The target is a pyruvate-binding protein from Rhodoferax.

Target sequence: MQINKTLVASLVAAALSVGIAHADTRSVGTIGSTTQVFTHAAGSFEDTINFSIASASTLSGTASNLVLSFGNFSVLNISNLMVNVWNNSHAAGNVWYGSFAGNTQTYTFNLPAAGNYHVDITGIANGASGGTYGIALSAAPVPEPETFAMLLAGLGLVGTIARRRKTAQTA

Starting binder sequence: DETINNLDIDVNVERSKKGTRLNMIIKAKKKKLHFKVKLFMPKPDDMSDDYPVLTDEQIQIIIDIPIEYFLKAENQ

Predicted starting complex, target first:
């Protein structure tokens, strides 16, 4: 039996005719959470998810490669599935917050301010029918540094007041 | 040759607080082959318990790829 890429390849074959890379860009707006599925015919790819956060947040991310194999023959697979996290400040340079492998583990990044961000997802679809992956991103707001500092100052102030009250009582 | 009748497809989707697990078995009866598709999409702890990290539409996209592959193979 010849492994046949025709149905999946025909959906993506027009993309292959334009070069050696596939690219799919999606914009999901302001998140708490988003999940996306990308599918590619064989070849390298660089996908982009543009998103925004409403406040400084911890971003949690994971990506999962859908593997389909028959014996030693690969039908769907992605090698070197990697995600890079950036802000969208393109003028003086994007800030790189880190990368993670698409290995189903969850990774976290500190995004320090409200604003626009993106992830770049790269890999090589090398199954006979290409490759497919899912990616999940979640942003959980964190207290701003000034708020944390005011909480620490408040705890210190309360401790100081307690010591003064004990001293006044003995007086 | 009616190839749809030659495929037995079993899909199991489990959603939990930890994520969504997809298990799929495709049996190509004419060629006596069967394949397993396994995917796990973790749910970060800060997502709501009800957030579907793989939606039904996304699961259908994932399922259709191997189905179409084996439908093509069965027609040859």
């Amino acid at each position: 039996m010849q492994i046949n890429k025709t149905l999946v390849a025909s959906l993506v074959a027009a993309a292959l005719s334009v070069g050696i890379a596939h690219a799919d860009t999606r914009s999901v707006g302001t998140i708490g959470s988003t999940t996306q599925v990308f599918t590619h015919a064989a070849g390298s790819f660089e996908d982009t998810i543009n998103f925004s956060i409403a406040s400084a947040s911890t971003l949690s991310g994971t990506a999962s490669n859908l593997v389909l194999s028959f014996g030693n023959f690969s039908v769907l697979n992605i090698s070197n599935l990697m995600v890079n996290v950036w802000n969208n400040s393109h003028a003086a340079g994007n800030v790189w917050y880190g990368s993670f492998a698409g290995n189903t583990q969850t990774y976290t990044f500190n995004l320090p301010a409200a604003g626009n961000y993106h992830v770049d997802i790269t890999g090589i679809a090398n199954g006979a029918s290409g490759g497919t992956y899912g990616i999940a991103l979640s942003a959980a707001p964190v207290p701003e540094p000034e708020t944390f500092a005011m909480l620490l100052a408040g705890l210190g102030l309360v401790g100081t007041i307690a010591r003064r009250r004990k001293t006044a009582q003995t007086a | 040759d009616e190839t749809i009748n030659n495929l037995d497809i079993d899909v199991n989707v489990e959603r939990s607080k930890k994520g969504t697990r997809l298990n799929m078995i495709i049996k190509a009866k004419k060629k006596k082959l069967h394949f397993k598709v396994k995917l796990f999409m973790p749910k970060p702890d800060d997502m709501s318990d009800d957030y579907p990290v793989l939606t039904d539409e996304q699961i259908q996209i994932i399922i259709d790829i191997p189905i179409e592959y084996f439908l093509k193979a069965e027609n040859q």

All structures and effects on binding here are computed rather than measured, and reflect how a structure prediction model rates each interface.

The first design makes three mutations in the binder: F35->G, L39->M and D45->H. On the binder's third strand, F35 rests against target L68 and F70, and L39 against target L66, while loop residue D45 has no steady partner. Predicted affinity is much higher, and this design becomes the baseline. M39 reaches target S64 as well as L66, and H45 lies against target S60 and T106, with a backbone hydrogen bond to S60. G35 makes little contact, but binder K36 and K38 now pair backbone to backbone with target S69 and V67. Removing the bulky ring may let the strands close together, although no mutation is tested alone.

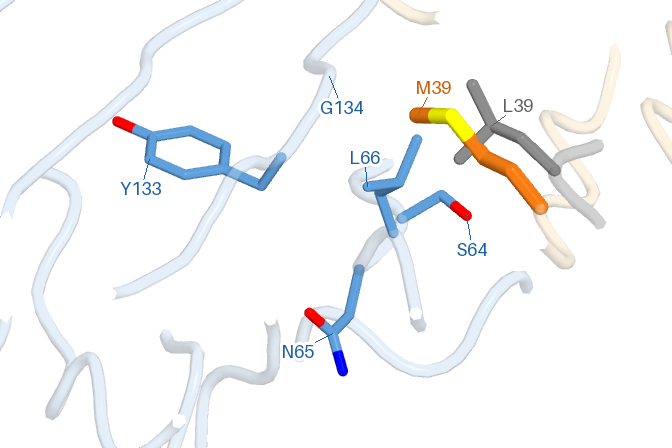
L39->M near target S64 and L66, with the old side chain in gray, the new one in orange and target residues in blue. Dashes in these pictures mark polar contacts in a single prediction; a bond that most other predictions lack is treated as absent in the text.

Next come M39->S, P44->V and F70->H. In the baseline, M39 touches target S64 and L66, loop residue P44 sits among target S60, T62, A136 and S138, and the binder's helical F70 meets target L68 and F70. This design is far inferior by the score and is dropped. It cannot be placed reliably on the target, so its contacts are unknown. Making two hydrophobic contact residues more polar plausibly leaves the target's leucines poorly covered.

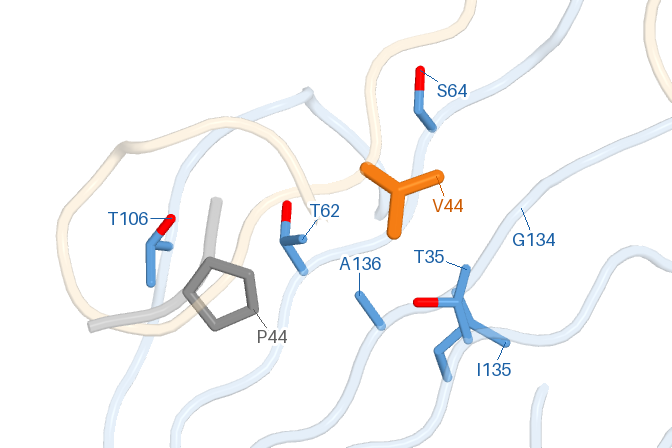
P44->V, with the variant overlaid on the earlier pose, near target T62, T106 and A136.

The single mutation M47->S shortens a binder loop residue that leans on target S138. It is predicted to boost binding and is carried forward. S47 only grazes target S33 and S138, but binder Y51 gains hydrogen bonds to target T34 and T35. A small polar side chain may let the loop settle more comfortably on this surface of serines and threonines.

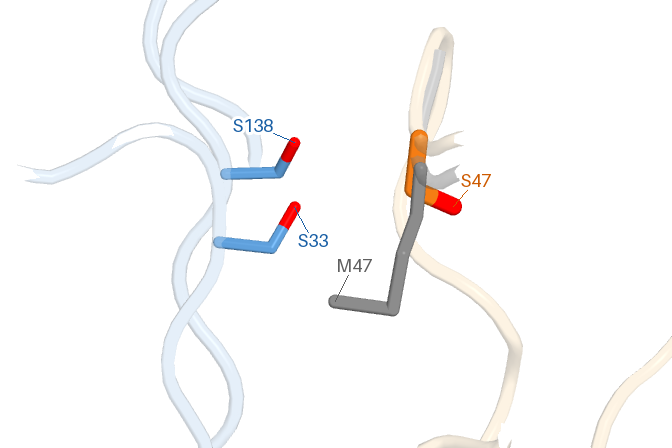
M47->S beside target S33 and S138, with the old binder overlaid on the new pose.

V53->P and Q60->E are then tried together. Loop residue V53 forms a backbone hydrogen bond to target T35, and helix residue Q60 just brushes the target's N-terminus. Predicted affinity is much lower, so the baseline stands. P53 keeps the bond to T35, E60 has no lasting contact, and binder D46 loses touch with target A140. Proline might strain the loop, but these small contact changes do not explain so large a drop.

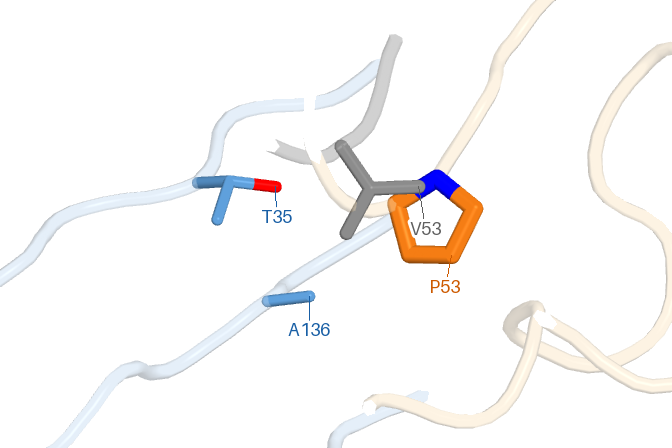
V53->P with target T35 and A136.

Another design pairs D46->G with Y69->A. In the binder's loop, D46 lies against target A140, and on its helix, Y69 covers target V75 and S129. The pair is superior by the score and joins the baseline. G46 hardly meets the target, but its neighbor S47 gains a backbone hydrogen bond to target S138, and A69 now contacts target L76. A more flexible loop, a less crowded helix face, or both could account for the gain.

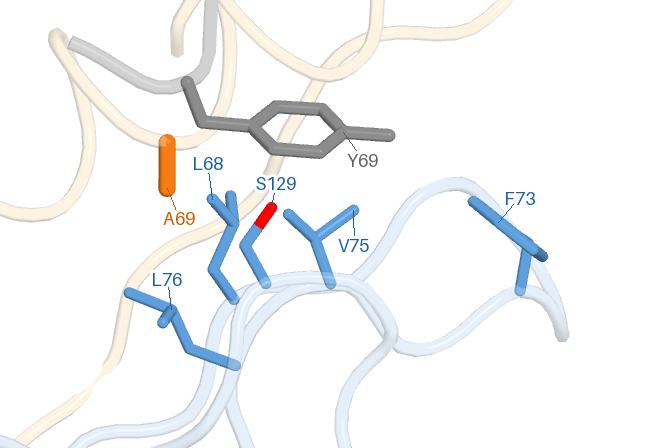
Y69->A among target V75, L76 and S129.

K36->N, S47->N and Y51->S all alter hydrogen-bonding residues. K36 pairs with the backbone of target S69, S47 bonds to target S138, and Y51 lies over target S33 and T34 while bonding to T34 and T35. Predicted affinity is about the same, and the mutations are not kept. N36 preserves the strand pairing, as expected for a main-chain interaction. N47 loses its bond and S51 has no steady contact, which suggests that the tyrosine contributes less than its many contacts imply.

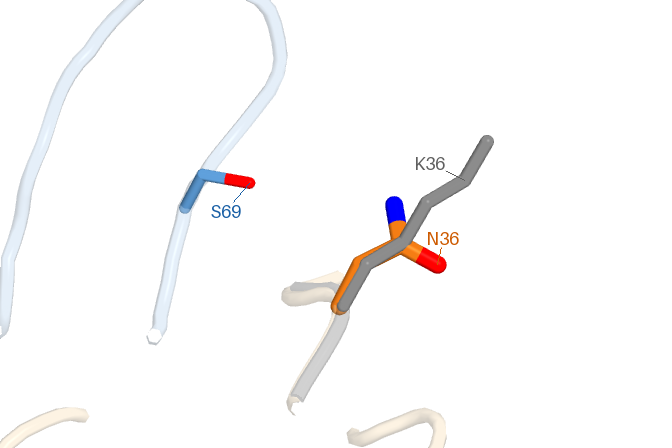
K36->N opposite target S69.

The next set is P44->Q, Y51->N and I65->N. P44 rests on target A136 and S138, Y51 on the target stretch from S33 to T35, and helix residue I65 on target T39 and T132. The combination is predicted to diminish binding sharply and is set aside. Q44 and N65 form hydrogen bonds to target T106 and T39, respectively, N51 barely reaches the target, and binder H45 loses its bond to target S60. Because the previous design tolerates losing Y51, suspicion falls on positions 44 and 65, where new hydrogen bonds may not repay the loss of nonpolar packing.

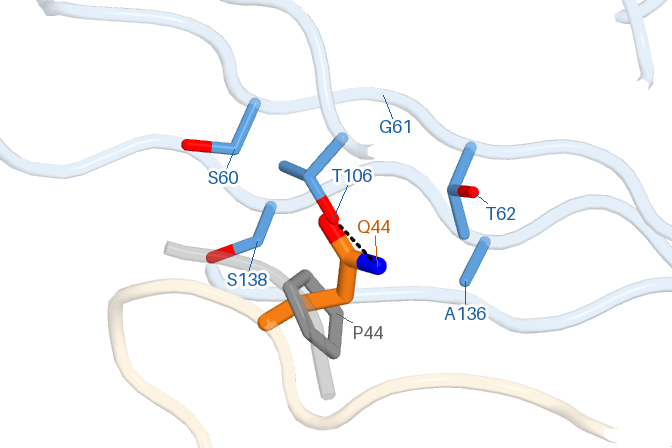
P44->Q near target S60, T106, A136 and S138.

Two of those positions change again in P44->L and Y51->E, starting from the same proline contacts with target A136 and S138 and tyrosine contacts with target S33 to T35. The design is level by the score, leaving the baseline in place. L44 spreads across target S60 to T62 and A136 to S138, and E51 hydrogen bonds to target S33. Position 44 apparently has room for a larger nonpolar side chain, though the broader contact brings no net benefit in this pairing.

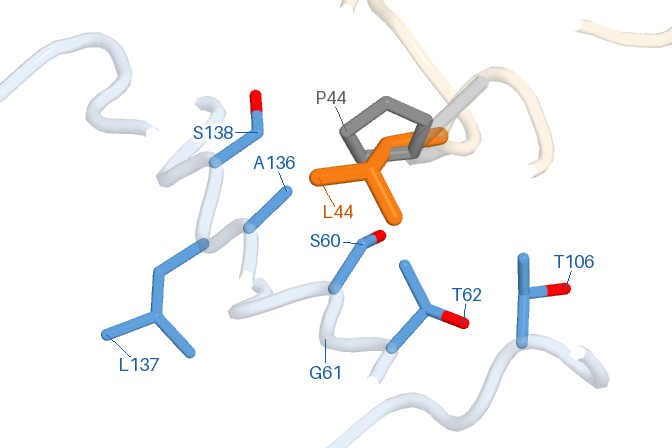
P44->L with target S60 to T62 and A136 to S138.

Q58->H, I61->V and A73->L all lie on the binder's helix. Q58 bonds to the backbone of target T35 and touches target V37, whereas I61 and A73 have no regular partners. Predicted affinity is essentially unchanged, and none is adopted. H58 reproduces the glutamine's hydrogen bond, and L73 reaches target F70, F73 and V75. Histidine seems an adequate substitute, but the contacts do not show why the added hydrophobic packing earns nothing.

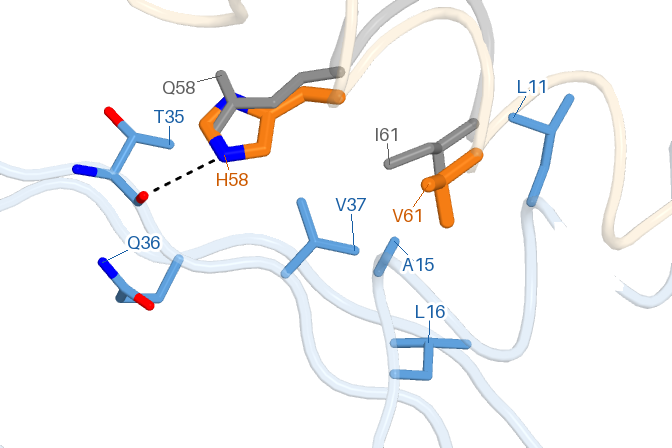
Q58->H and I61->V, with target residues including T35, Q36 and V37.

The following design carries L33->M, H34->T and H45->D. L33 contacts target F70, H34 skims target S69 to G71, and H45 bonds to target S60 while resting on T106. It is predicted to leave binding much as it is, so the baseline stays. M33 and T34 make the same contacts as their predecessors, and D45 keeps the backbone bond to S60 while giving up T106. At position 45, the main chain may therefore matter more than the histidine ring.

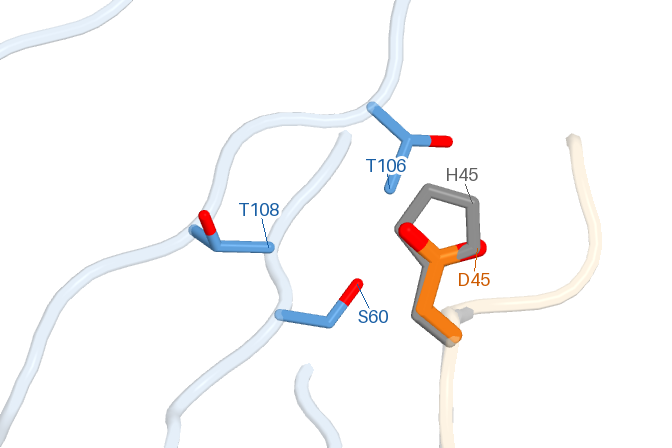
H45->D beside target S60, T106 and T108.

V37->W, M39->N and H45->Q come next. Binder V37 sits against target L66 and L68, M39 against target S64, L66 and Y133, and H45 against target S60 and T106. The result is far inferior by the score and is discarded. Q45 retains its backbone bond. W37 and N39 both hydrogen bond to the backbone of target V67, while the strand pairing through binder K36 and K38 disappears. The large indole probably pries the strands apart, and the asparagine may compete for backbone groups that held them together.

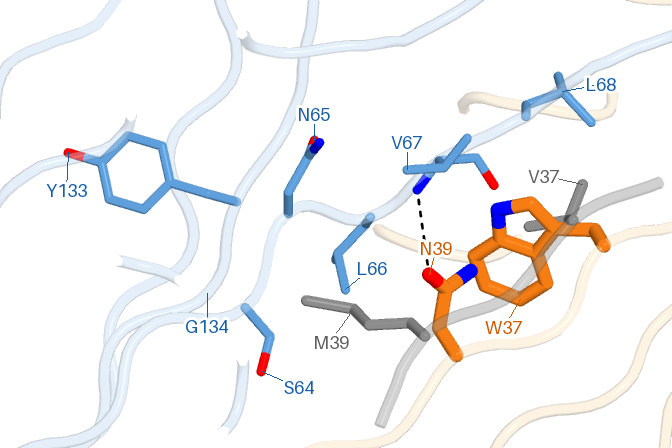
M39->N and V37->W along target S64 to L68.

Another trio is V37->I, L54->A and E57->D. V37 again starts against target L66 and L68, loop residue L54 lightly touches target T35 and V37, and helix residue E57 has no steady contact. Predicted affinity is far lower, and the baseline is retained. With no trustworthy pose, any explanation is tentative. Binder position 37 may be too tight for even one more carbon, or L54 may support the binder's own fold.

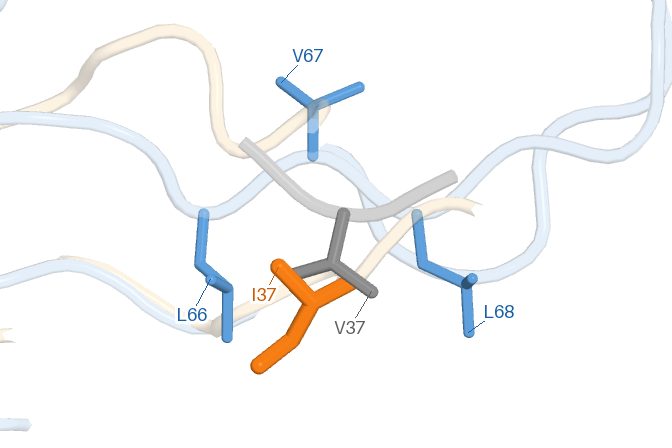
V37->I near target L66, V67 and L68, with the variant overlaid on the earlier pose.

On the binder's helix, D64->I, P66->E and F70->Y are combined. D64 has no stable partner, P66 touches target L66, and binder F70 meets target F70. The design is comparable by the score and is not carried forward. E66 and Y70 keep those contacts, and I64 picks up target V8, L11 and V12, while binder L33 and Q58 lose some packing. The new contacts lie outside the main site, near the target's N-terminus, and may add little or merely offset the losses.

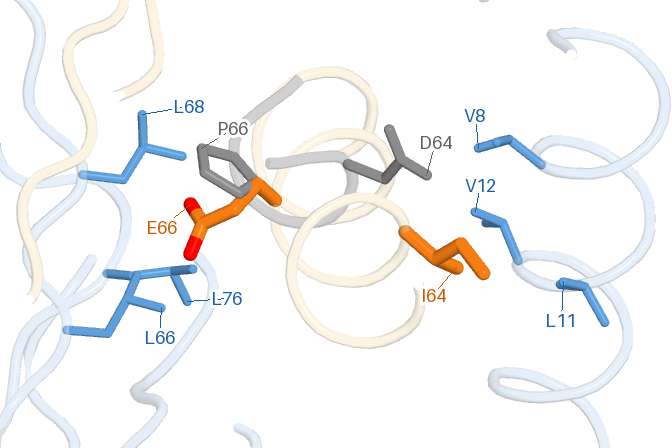
P66->E and D64->I with target V8, L11, V12 and L66.

H45->P is tested alone, replacing the residue that rests on target T106 and bonds through its backbone to target S60. It is predicted to diminish binding and is rejected. P45 touches both residues, but the hydrogen bond is gone, as is the one from binder S47 to target S138. Proline has no backbone NH to donate, which likely explains why it breaks a bond that aspartate and glutamine preserve.

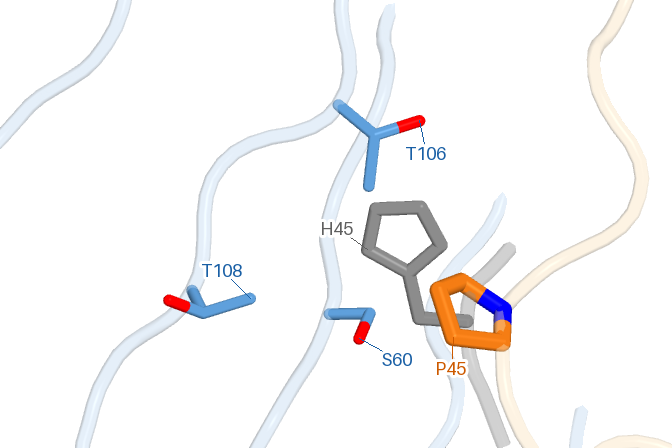
H45->P near target S60, T106 and T108.

K72->R changes a helix residue with no persistent target contact. Predicted affinity holds steady, and the lysine stays. R72 only brushes target V12 and L16, consistent with a swap that keeps the charge and lies away from the main interface.

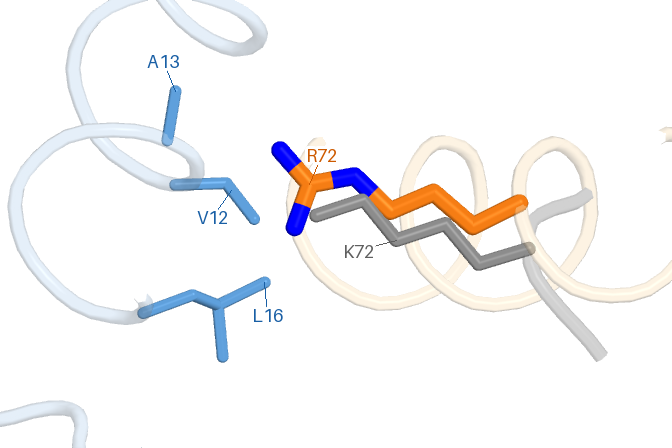
K72->R with target V12, A13 and L16.

H34->T and Y51->E return, now alongside E74->V. H34 skims target S69 to G71, Y51 bonds to target T34 and T35, and E74, near the end of the helix, has no steady partner. This design is superior by the score and becomes the baseline. T34 remains peripheral and E51 only grazes target S33, but V74 packs against target F70, and binder F70 regains target L68. The other two mutations have each appeared in neutral designs, so the valine's hydrophobic contact is the likeliest contributor, though it is never isolated.

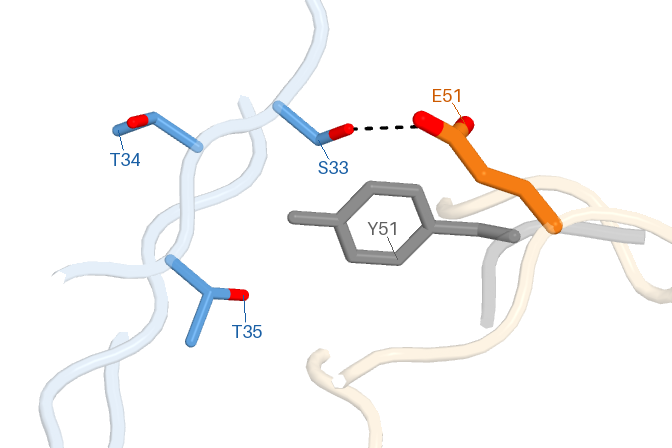
Y51->E beside target S33, T34 and T35.

I62->V trims a helix residue that lies against target V37 and L66. Predicted affinity is about equal, and the isoleucine is kept. V62 touches the same two residues, suggesting that either branched hydrophobic side chain can serve here.

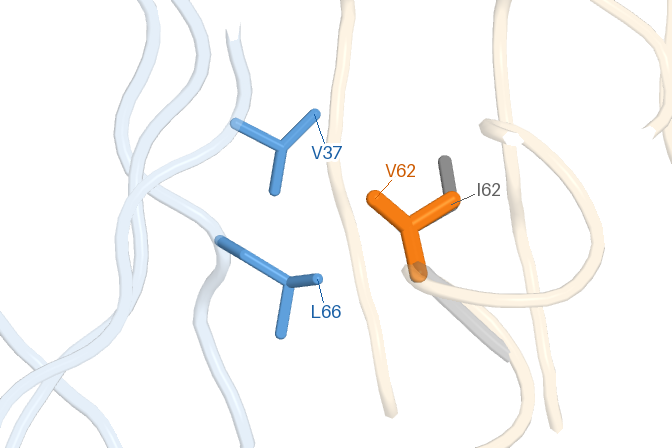
I62->V near target V37 and L66, with the old binder overlaid on the new pose.

The best design overall is the baseline carrying H34->T, F35->G, L39->M, D45->H, D46->G, M47->S, Y51->E, Y69->A and E74->V. Its predicted affinity is much higher than that of the starting binder, and its interface is modelled with confidence.

Final binder sequence: DETINNLDIDVNVERSKKGTRLNMIIKAKKKKLTGKVKMFMPKPHGSSDDEPVLTDEQIQIIIDIPIEAFLKAVNQ

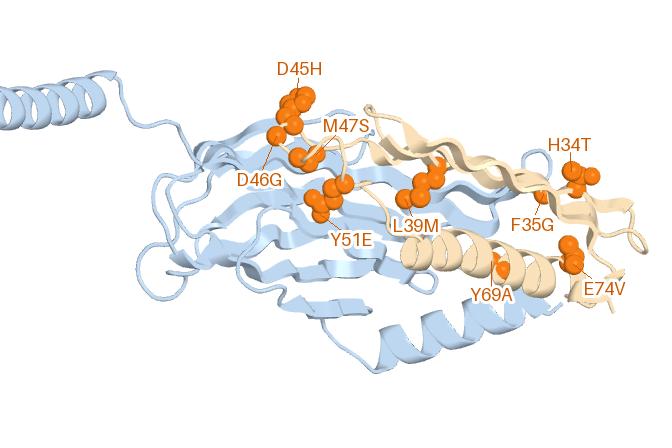
The whole final complex, with the target in pale blue, the binder in pale orange and side chains that differ from the start as orange spheres.

Against this target, the predictions favor a binder strand that runs along target S64 to S69, held by backbone hydrogen bonds from binder positions 36, 38 and 40. The best-rated designs have glycine at 35, a compact valine at 37 facing target L66 and L68, and methionine at 39, with binder M41 covering target G134 to A136. In the binder's loop, they favor proline or leucine at 44, a free backbone NH at 45 for target S60, and small residues at 46 and 47, while 51 tolerates several side chains. On the binder's helix, they favor aliphatic residues at 62 and 65, alanine at 69, and an aromatic at 70 with valine at 74 to cover target F70.

The predictions disfavor proline at binder position 45. On the less direct evidence of combined mutations, they also argue against enlarging 37, placing polar residues at 39 or 65, using valine or glutamine at 44, and disturbing the loop at 53 and 54. Added side-chain hydrogen bonds appear to be a poor trade whenever they cost strand pairing or hydrophobic packing.